The starting design is a helical minibinder of 69 residues, set against a NUMOD4 domain-containing protein from Parabacteroides distasonis.

Target: MDEIWKDIVGYEGLYQVSNMGRVRSKERIFESKGTGRYKRNAQILSLGKHSKGYLTVTLFKNGKYKRFLIHRLVAKSFLPRDIFKNQVNHIDGNKTNNNLSNIEWCDSSENQIHRRDILKKKFAPGKPVIQIDNKGNNIREFESISQAAKSTGIKSQNISCVCQGKNRQAGGFRWEFIKNK

Starting design: QSSSGSSSDEEEERKMLEFLIELMDFKQDAVDNDDETMKEAAKALLKFAAKKYPKYAKRLNKLIKELDQ

Predicted starting complex, target first:
Amino acid sequence: MDEIWKDIVGYEGLYQVSNMGRVRSKERIFESKGTGRYKRNAQILSLGKHSKGYLTVTLFKNGKYKRFLIHRLVAKSFLPRDIFKNQVNHIDGNKTNNNLSNIEWCDSSENQIHRRDILKKKFAPGKPVIQIDNKGNNIREFESISQAAKSTGIKSQNISCVCQGKNRQAGGFRWEFIKNK
Amino acid sequence: QSSSGSSSDEEEERKMLEFLIELMDFKQDAVDNDDETMKEAAKALLKFAAKKYPKYAKRLNKLIKELDQ
């Protein structure tokens, strides 16, 4: 997956955020008396940590510092916006994993449901599954039904029903649990 | 200029959406910083928005209720 950089709103020309949760200063060309033009290279910024475990960055503009939450910068820069999904959730529950694939807009109800579901998975971890086409070819392995649903857009309940033998297919594919070993 | 469709209604809707998005960001900043002054300001703006945009009043009032302790 390629790293993609976008300007941070309010800091255009100064700082960018990436789809991998990194922040960099932009390359700038300066003119000074006597020396002419010189170049300041882009640099990846060091990240801080909020007391609740979220990663932060401090940006400088017009003589002032301001602290930002990385997961919010990523969501605001890369994800389409729904007005009422104003919280940003870490899908795997890891507050330091700010990859775009792990970031979503949600409301408070969805966030509470997601946290409960994460706790449920920690006590009963998911079983790996294999996606199988109509010809019996193995297409892709996933570490869990949840990963498969997220990656394919097929509802996890439908995949689960196929793995349990209740249905023949979900999303046009067969699905089976992978036996470890 | 606005996209396809009725220009006046689409422009007004775009301005509404931009305002509501900024309001949601301001509200969340207030919550994230645990700033009671900003929370009260956000609540006042949410009440104003709920009156101005009846289409969203139920959802906006839910957010006001979430800000009330």

The binder meets the target mainly through its first and third helices. On helix 1, L17, L20, I21 and M24 gather around I83, in a target loop. I21 also touches the target's R81, and the backbone of M24 hydrogen-bonds to its N86. Further along, D25 forms salt bridges with the target's R72 and R81, Q28 lies against R72, and D32 rests on L69. The target's F84 is met by the binder's loop residue Y56 and by R59, L60 and L63 of helix 3, while E66 hydrogen-bonds to the target's S108.

All the structures and outcomes here are computed predictions about the interface, not measurements. Each design is made from the best so far, the working design, and compared with it.

## Design 1: D25W, K27Y and Y56W

Would ordering D25W, K27Y and Y56W together give us a better binder than we have now?

Result: No, a far worse one is predicted. The binder can no longer be placed reliably, so we have only the old contacts to reason from. Tryptophan cannot replace the salt bridges of D25 to the target's R72 and R81, which makes that swap a likely culprit. But K27, which grazes the target's N86, and Y56, on its F84, also become bulkier, so the blame cannot be assigned.

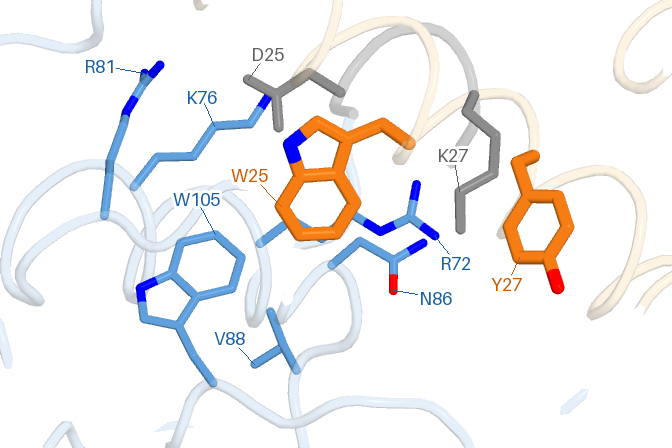
D25W and K27Y near the target's R72, K76, R81 and N86, with old side chains in gray, new ones in orange and target residues in blue. These views use one predicted model apiece and draw its polar contacts as dashes; the text goes by what most predictions agree on, which may be fewer bonds.

## Design 2: E10A

Is there any binding benefit from E10A, in helix 1?

Result: No benefit and no harm are predicted. Neither glutamate nor alanine makes a lasting contact with the target here, and both suit a helix. The working design keeps E10.

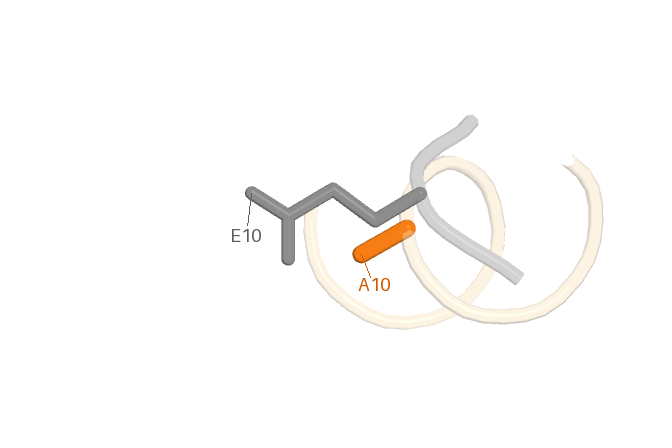
E10A, with no target residue close enough to be drawn.

## Design 3: I21E and R59S

What do I21E and R59S do to complex formation?

Result: Complex formation is predicted to be disfavoured, and the binder's position becomes uncertain. I21 lies against the target's R81 and I83, and R59 against F84. Glutamate might seem a good partner for R81, but it also brings a charge to greasy I83, while serine is probably too short to cover F84. Either could explain the loss.

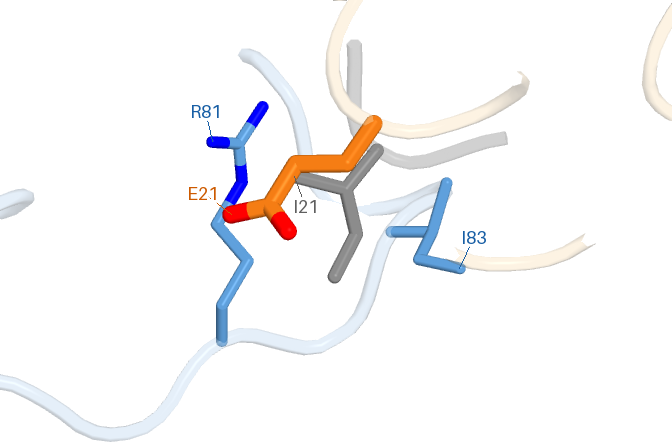
I21E beside the target's R81 and I83.

## Design 4: R59K

If R59K alone is made, would you call the outcome a stronger or weaker binder?

Result: Neither; predicted binding is comparable. Lysine leans on the target's F84 as arginine does. Both offer a long hydrocarbon stem with a positive tip, which seems to be enough here. The working design is unchanged.

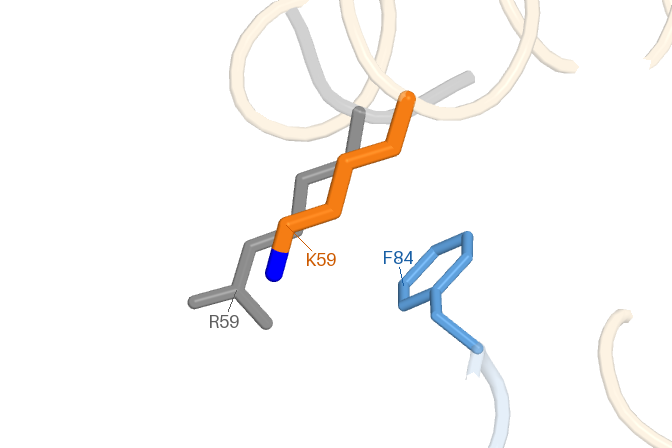
R59K next to the target's F84.

## Design 5: Y56K

How does the Y56K variant fare against the target?

Result: It fares about equally in the prediction. Lysine takes over the tyrosine's contact with the target's F84, so this loop position apparently needs no aromatic ring. With nothing gained, Y56 stays.

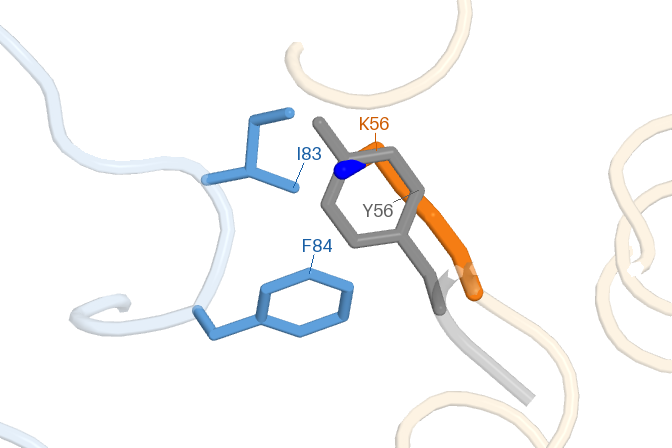
Y56K near the target's I83 and F84.

## Design 6: Q28T

What happens to binding if we go with Q28T?

Result: Predicted binding gets weaker, and no dependable arrangement of the complex emerges. Q28 lies along the target's R72. Threonine is shorter, and its branch close to the backbone suits a helix poorly, so lost reach or a less settled helix 1 could be responsible.

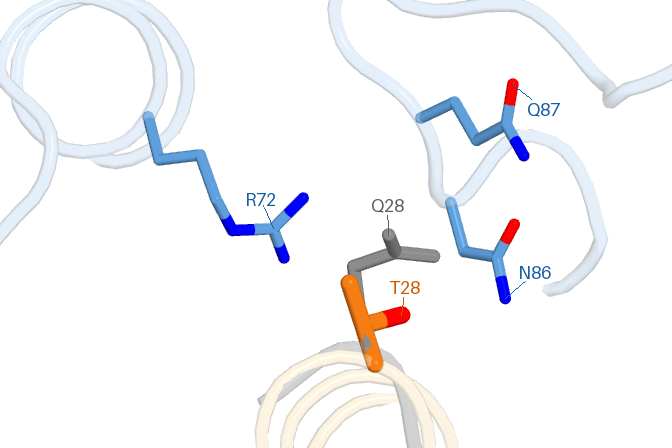
Q28T with the target's R72, N86 and Q87.

## Design 7: Y56A and L60F

Would combining Y56A and L60F give us a better binder?

Result: No, it is expected to be worse, and how it docks is unclear. Both original residues touch the target's F84. Alanine removes most of one side chain, while phenylalanine may crowd the space that leucine fills. The added bulk does not seem to make up for what is removed, though neither swap is seen alone.

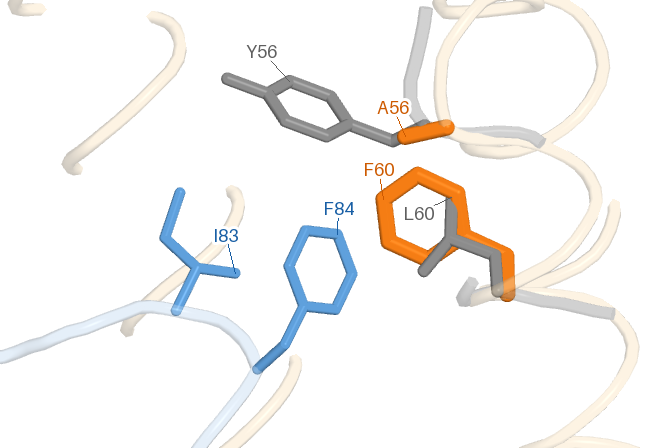
Y56A and L60F by the target's I83 and F84.

## Design 8: D25E and K27E

Do D25E and K27E bring any binding benefit?

Result: None; the pair is predicted to be a severe liability, and the complex cannot be modelled with confidence. Glutamate keeps the charge of D25 but is longer, which may upset the pairing with the target's R72 and R81. K27 only brushes the target's N86, yet reversing its charge adds another acid to an already acidic stretch of helix. The two effects cannot be separated.

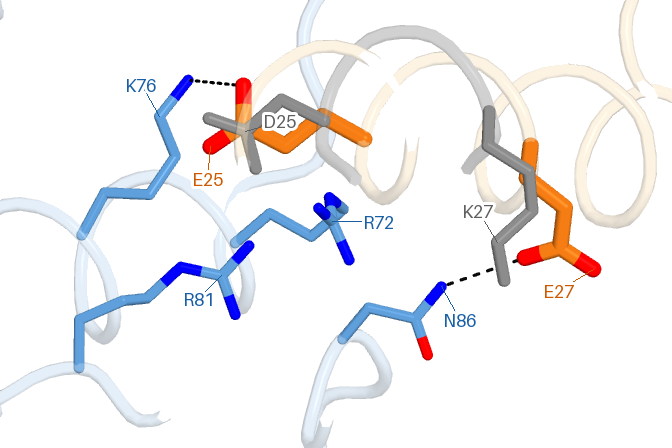
D25E and K27E near the target's R72, K76, R81 and N86.

## Design 9: L17R

How does L17R affect complex formation?

Result: Complex formation is predicted to be favoured. Arginine keeps the leucine's contact with the target's I83 and adds a hydrogen bond to the backbone of R81. Its stem can do the nonpolar work while its tip reaches a polar partner, which probably explains the gain. L17R enters the working design.

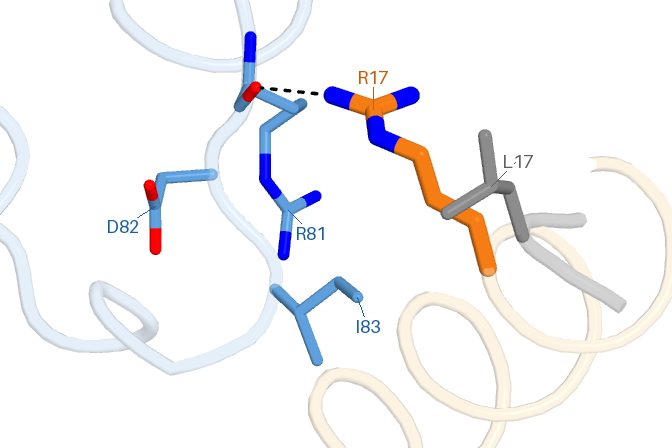
L17R beside the target's R81, D82 and I83.

## Design 10: I21K

With I21K, one helical turn along, is the binder stronger or weaker?

Result: Much weaker, by prediction. K21 still touches the target's I83, and its backbone hydrogen-bonds to R81, but it no longer packs against that arginine. The binder's R17 loses its bond to the R81 backbone, and a new contact between M24 and the target's F84 does not compensate. A positive charge so near R17 and R81 is probably unwelcome. Since glutamate also appears here in a losing design, the simplest inference is that position 21 prefers a nonpolar side chain.

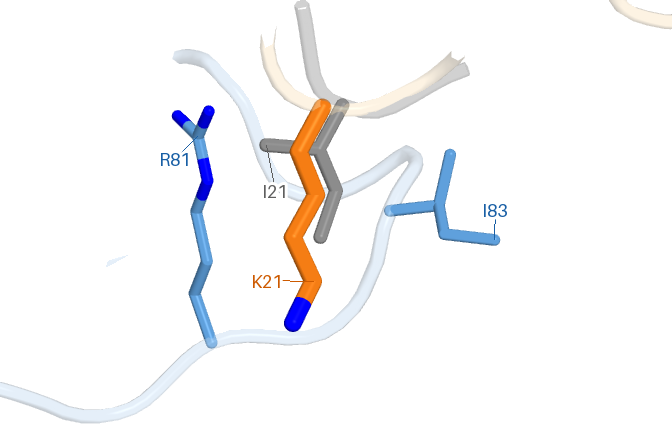
I21K against the target's R81 and I83.

## Design 11: R17P

How does R17P compare with the working design?

Result: It is predicted to fare far worse, with no trustworthy placement on the target. Proline cannot donate arginine's hydrogen bond to the target's R81, and it tends to break helices. Leucine lacks that bond too and still docks, so distortion of helix 1 near the target's I83 is the likelier main cause.

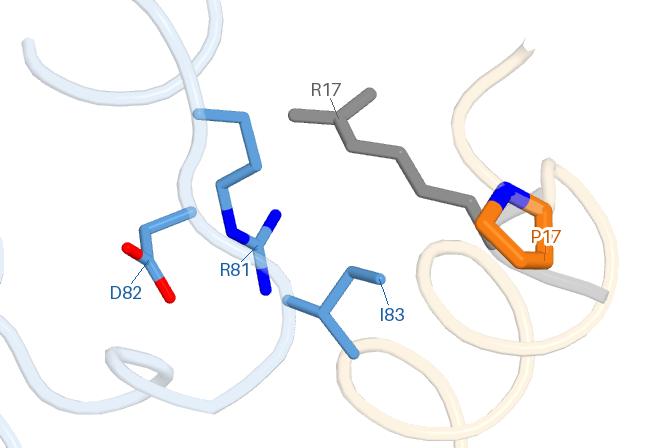
R17P beside the target's R81, D82 and I83.

## Design 12: K27V, R59K and L63K

What happens to binding if we make K27V, R59K and L63K at once?

Result: Predicted binding improves. L63, by now only skimming the target's F84, gives way to a lysine that hydrogen-bonds to N86. K59 stays on F84, and V27 is as marginal to N86 as K27 was. Elsewhere, the binder's M24 gains contact with F84 and recovers its backbone bond to N86, and D25 reaches the target's K76, while a salt bridge from the binder's D29 to the target's K66 is lost.

R59K was neutral alone, so the new bond from K63 is an appealing explanation, but K27V may contribute too. All three swaps are carried forward.

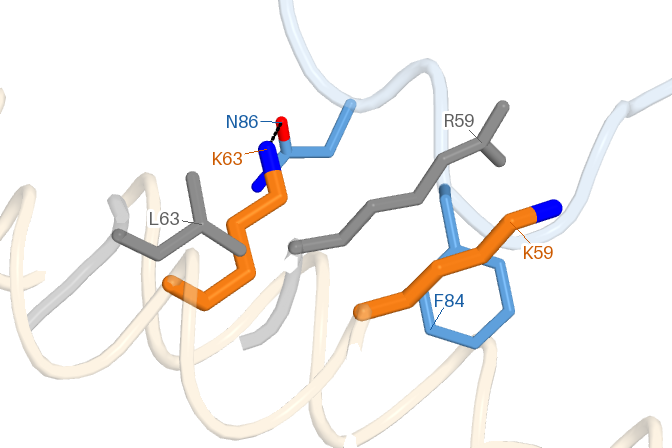
L63K and R59K with the target's F84 and N86.

## Design 13: D32L and N33E

Would ordering D32L with N33E give us a better binder?

Result: Yes, a better binder is predicted. Position 32 still rests on the target's L69, but leucine is a more natural partner for it than a charged aspartate. E33 just reaches the target's R67, where N33 had no stable contact. The binder's Q28 also gains contacts with the target's N86 and Q87, and K63 adds a hydrogen bond to the backbone of F84. The nonpolar match plausibly helps, although neither swap is isolated. Both join the working design.

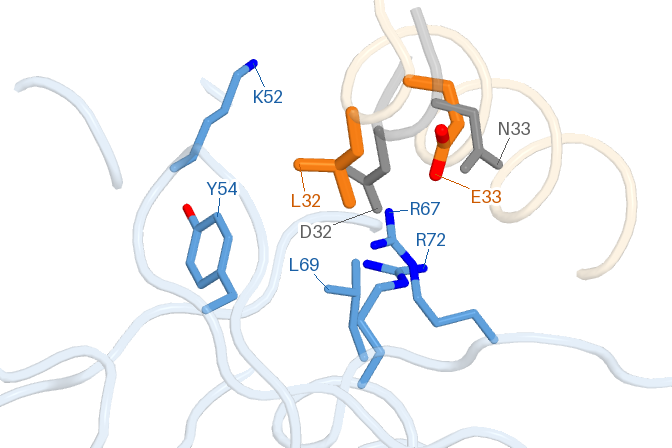
D32L and N33E among the target's K52, Y54, R67, L69 and R72.

## Design 14: Q28I and L32G

Is there any binding benefit from Q28I plus L32G?

Result: None; they are a predicted liability. I28 keeps the target's R72 and N86 but loses Q87, and glycine has no side chain to offer L69. Glycine also loosens helices, and isoleucine, like the threonine tried earlier, is branched and lacks glutamine's reach. Both may contribute, and neither is kept.

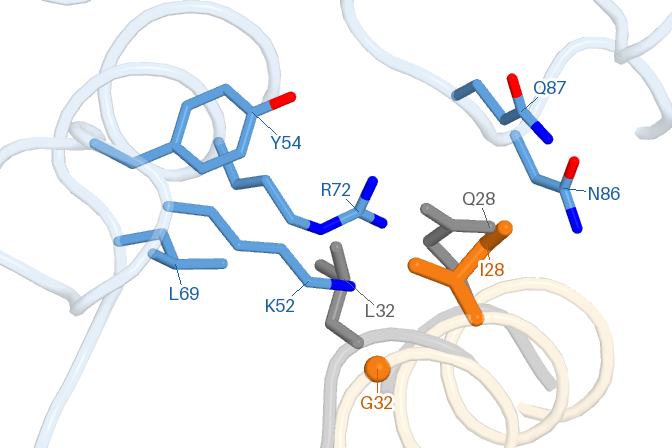
Q28I and L32G near the target's L69, R72, N86 and Q87.

## Design 15: D25E and Y56M

What do D25E and Y56M mean for complex formation?

Result: It is predicted to be disfavoured. D25 pairs with the target's R72, K76 and R81, whereas E25 keeps R72 and K76 but loses R81. The binder's Q28 also slips off R72, although L32 picks up the target's H50 and Y54. M56 stays on F84. Since lysine was tolerated at 56, suspicion falls on the longer acid at 25, though D25E is never tried alone.

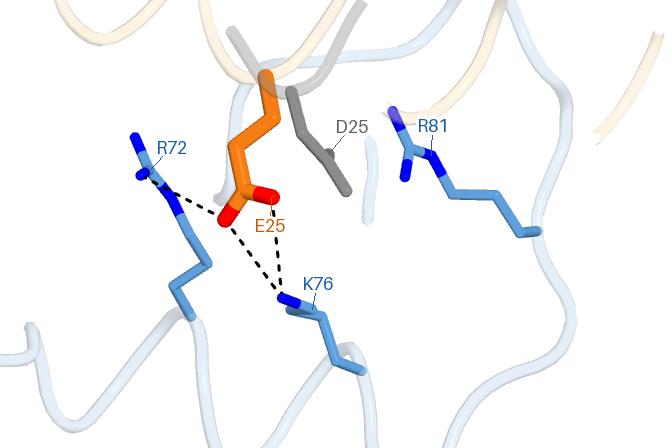
D25E with the target's R72, K76 and R81.

## What this target wants

The best overall is design 13, which carries L17R, K27V, D32L, N33E, R59K and L63K and is predicted to bind far better than the start.

Final design: QSSSGSSSDEEEERKMREFLIELMDFVQDAVLEDDETMKEAAKALLKFAAKKYPKYAKKLNKKIKELDQ

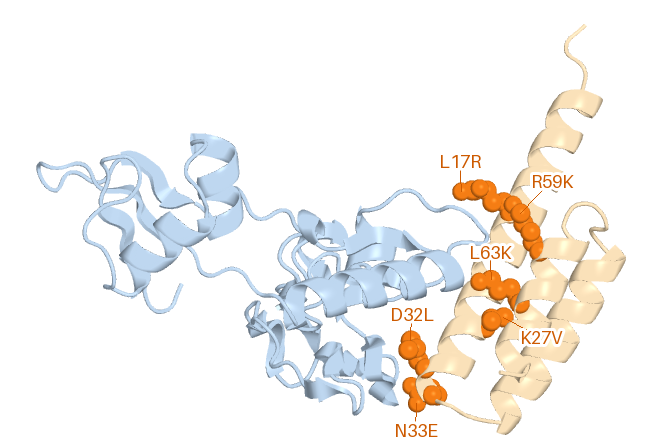
The whole final complex, with the target in pale blue, the binder in pale orange and side chains that differ from the start as orange spheres.

The predictions favour nonpolar cover for the target's I83 and F84. The binder's L20, I21 and M24 supply it around I83, and M24, Y56, K59 and L60 around F84. Lysine serves about as well as the original residue at 56 or 59. Beside this patch, the favoured side chains are long and can donate hydrogen bonds: arginine at 17 for the target's R81 backbone, and lysine at 63 for N86 and the F84 backbone. E66 keeps its bond to the target's S108.

Along helix 1, the predictions favour a short acid at 25 for the target's R72, K76 and R81, glutamine at 28 for R72, N86 and Q87, and leucine at 32 for L69.

The clearest things to avoid are proline at 17, lysine at 21 and threonine at 28. Evidence from combined swaps also argues, less firmly, against replacing D25, putting an acid at 21, stripping the side chain from 32, or shrinking or crowding the residues around the target's F84.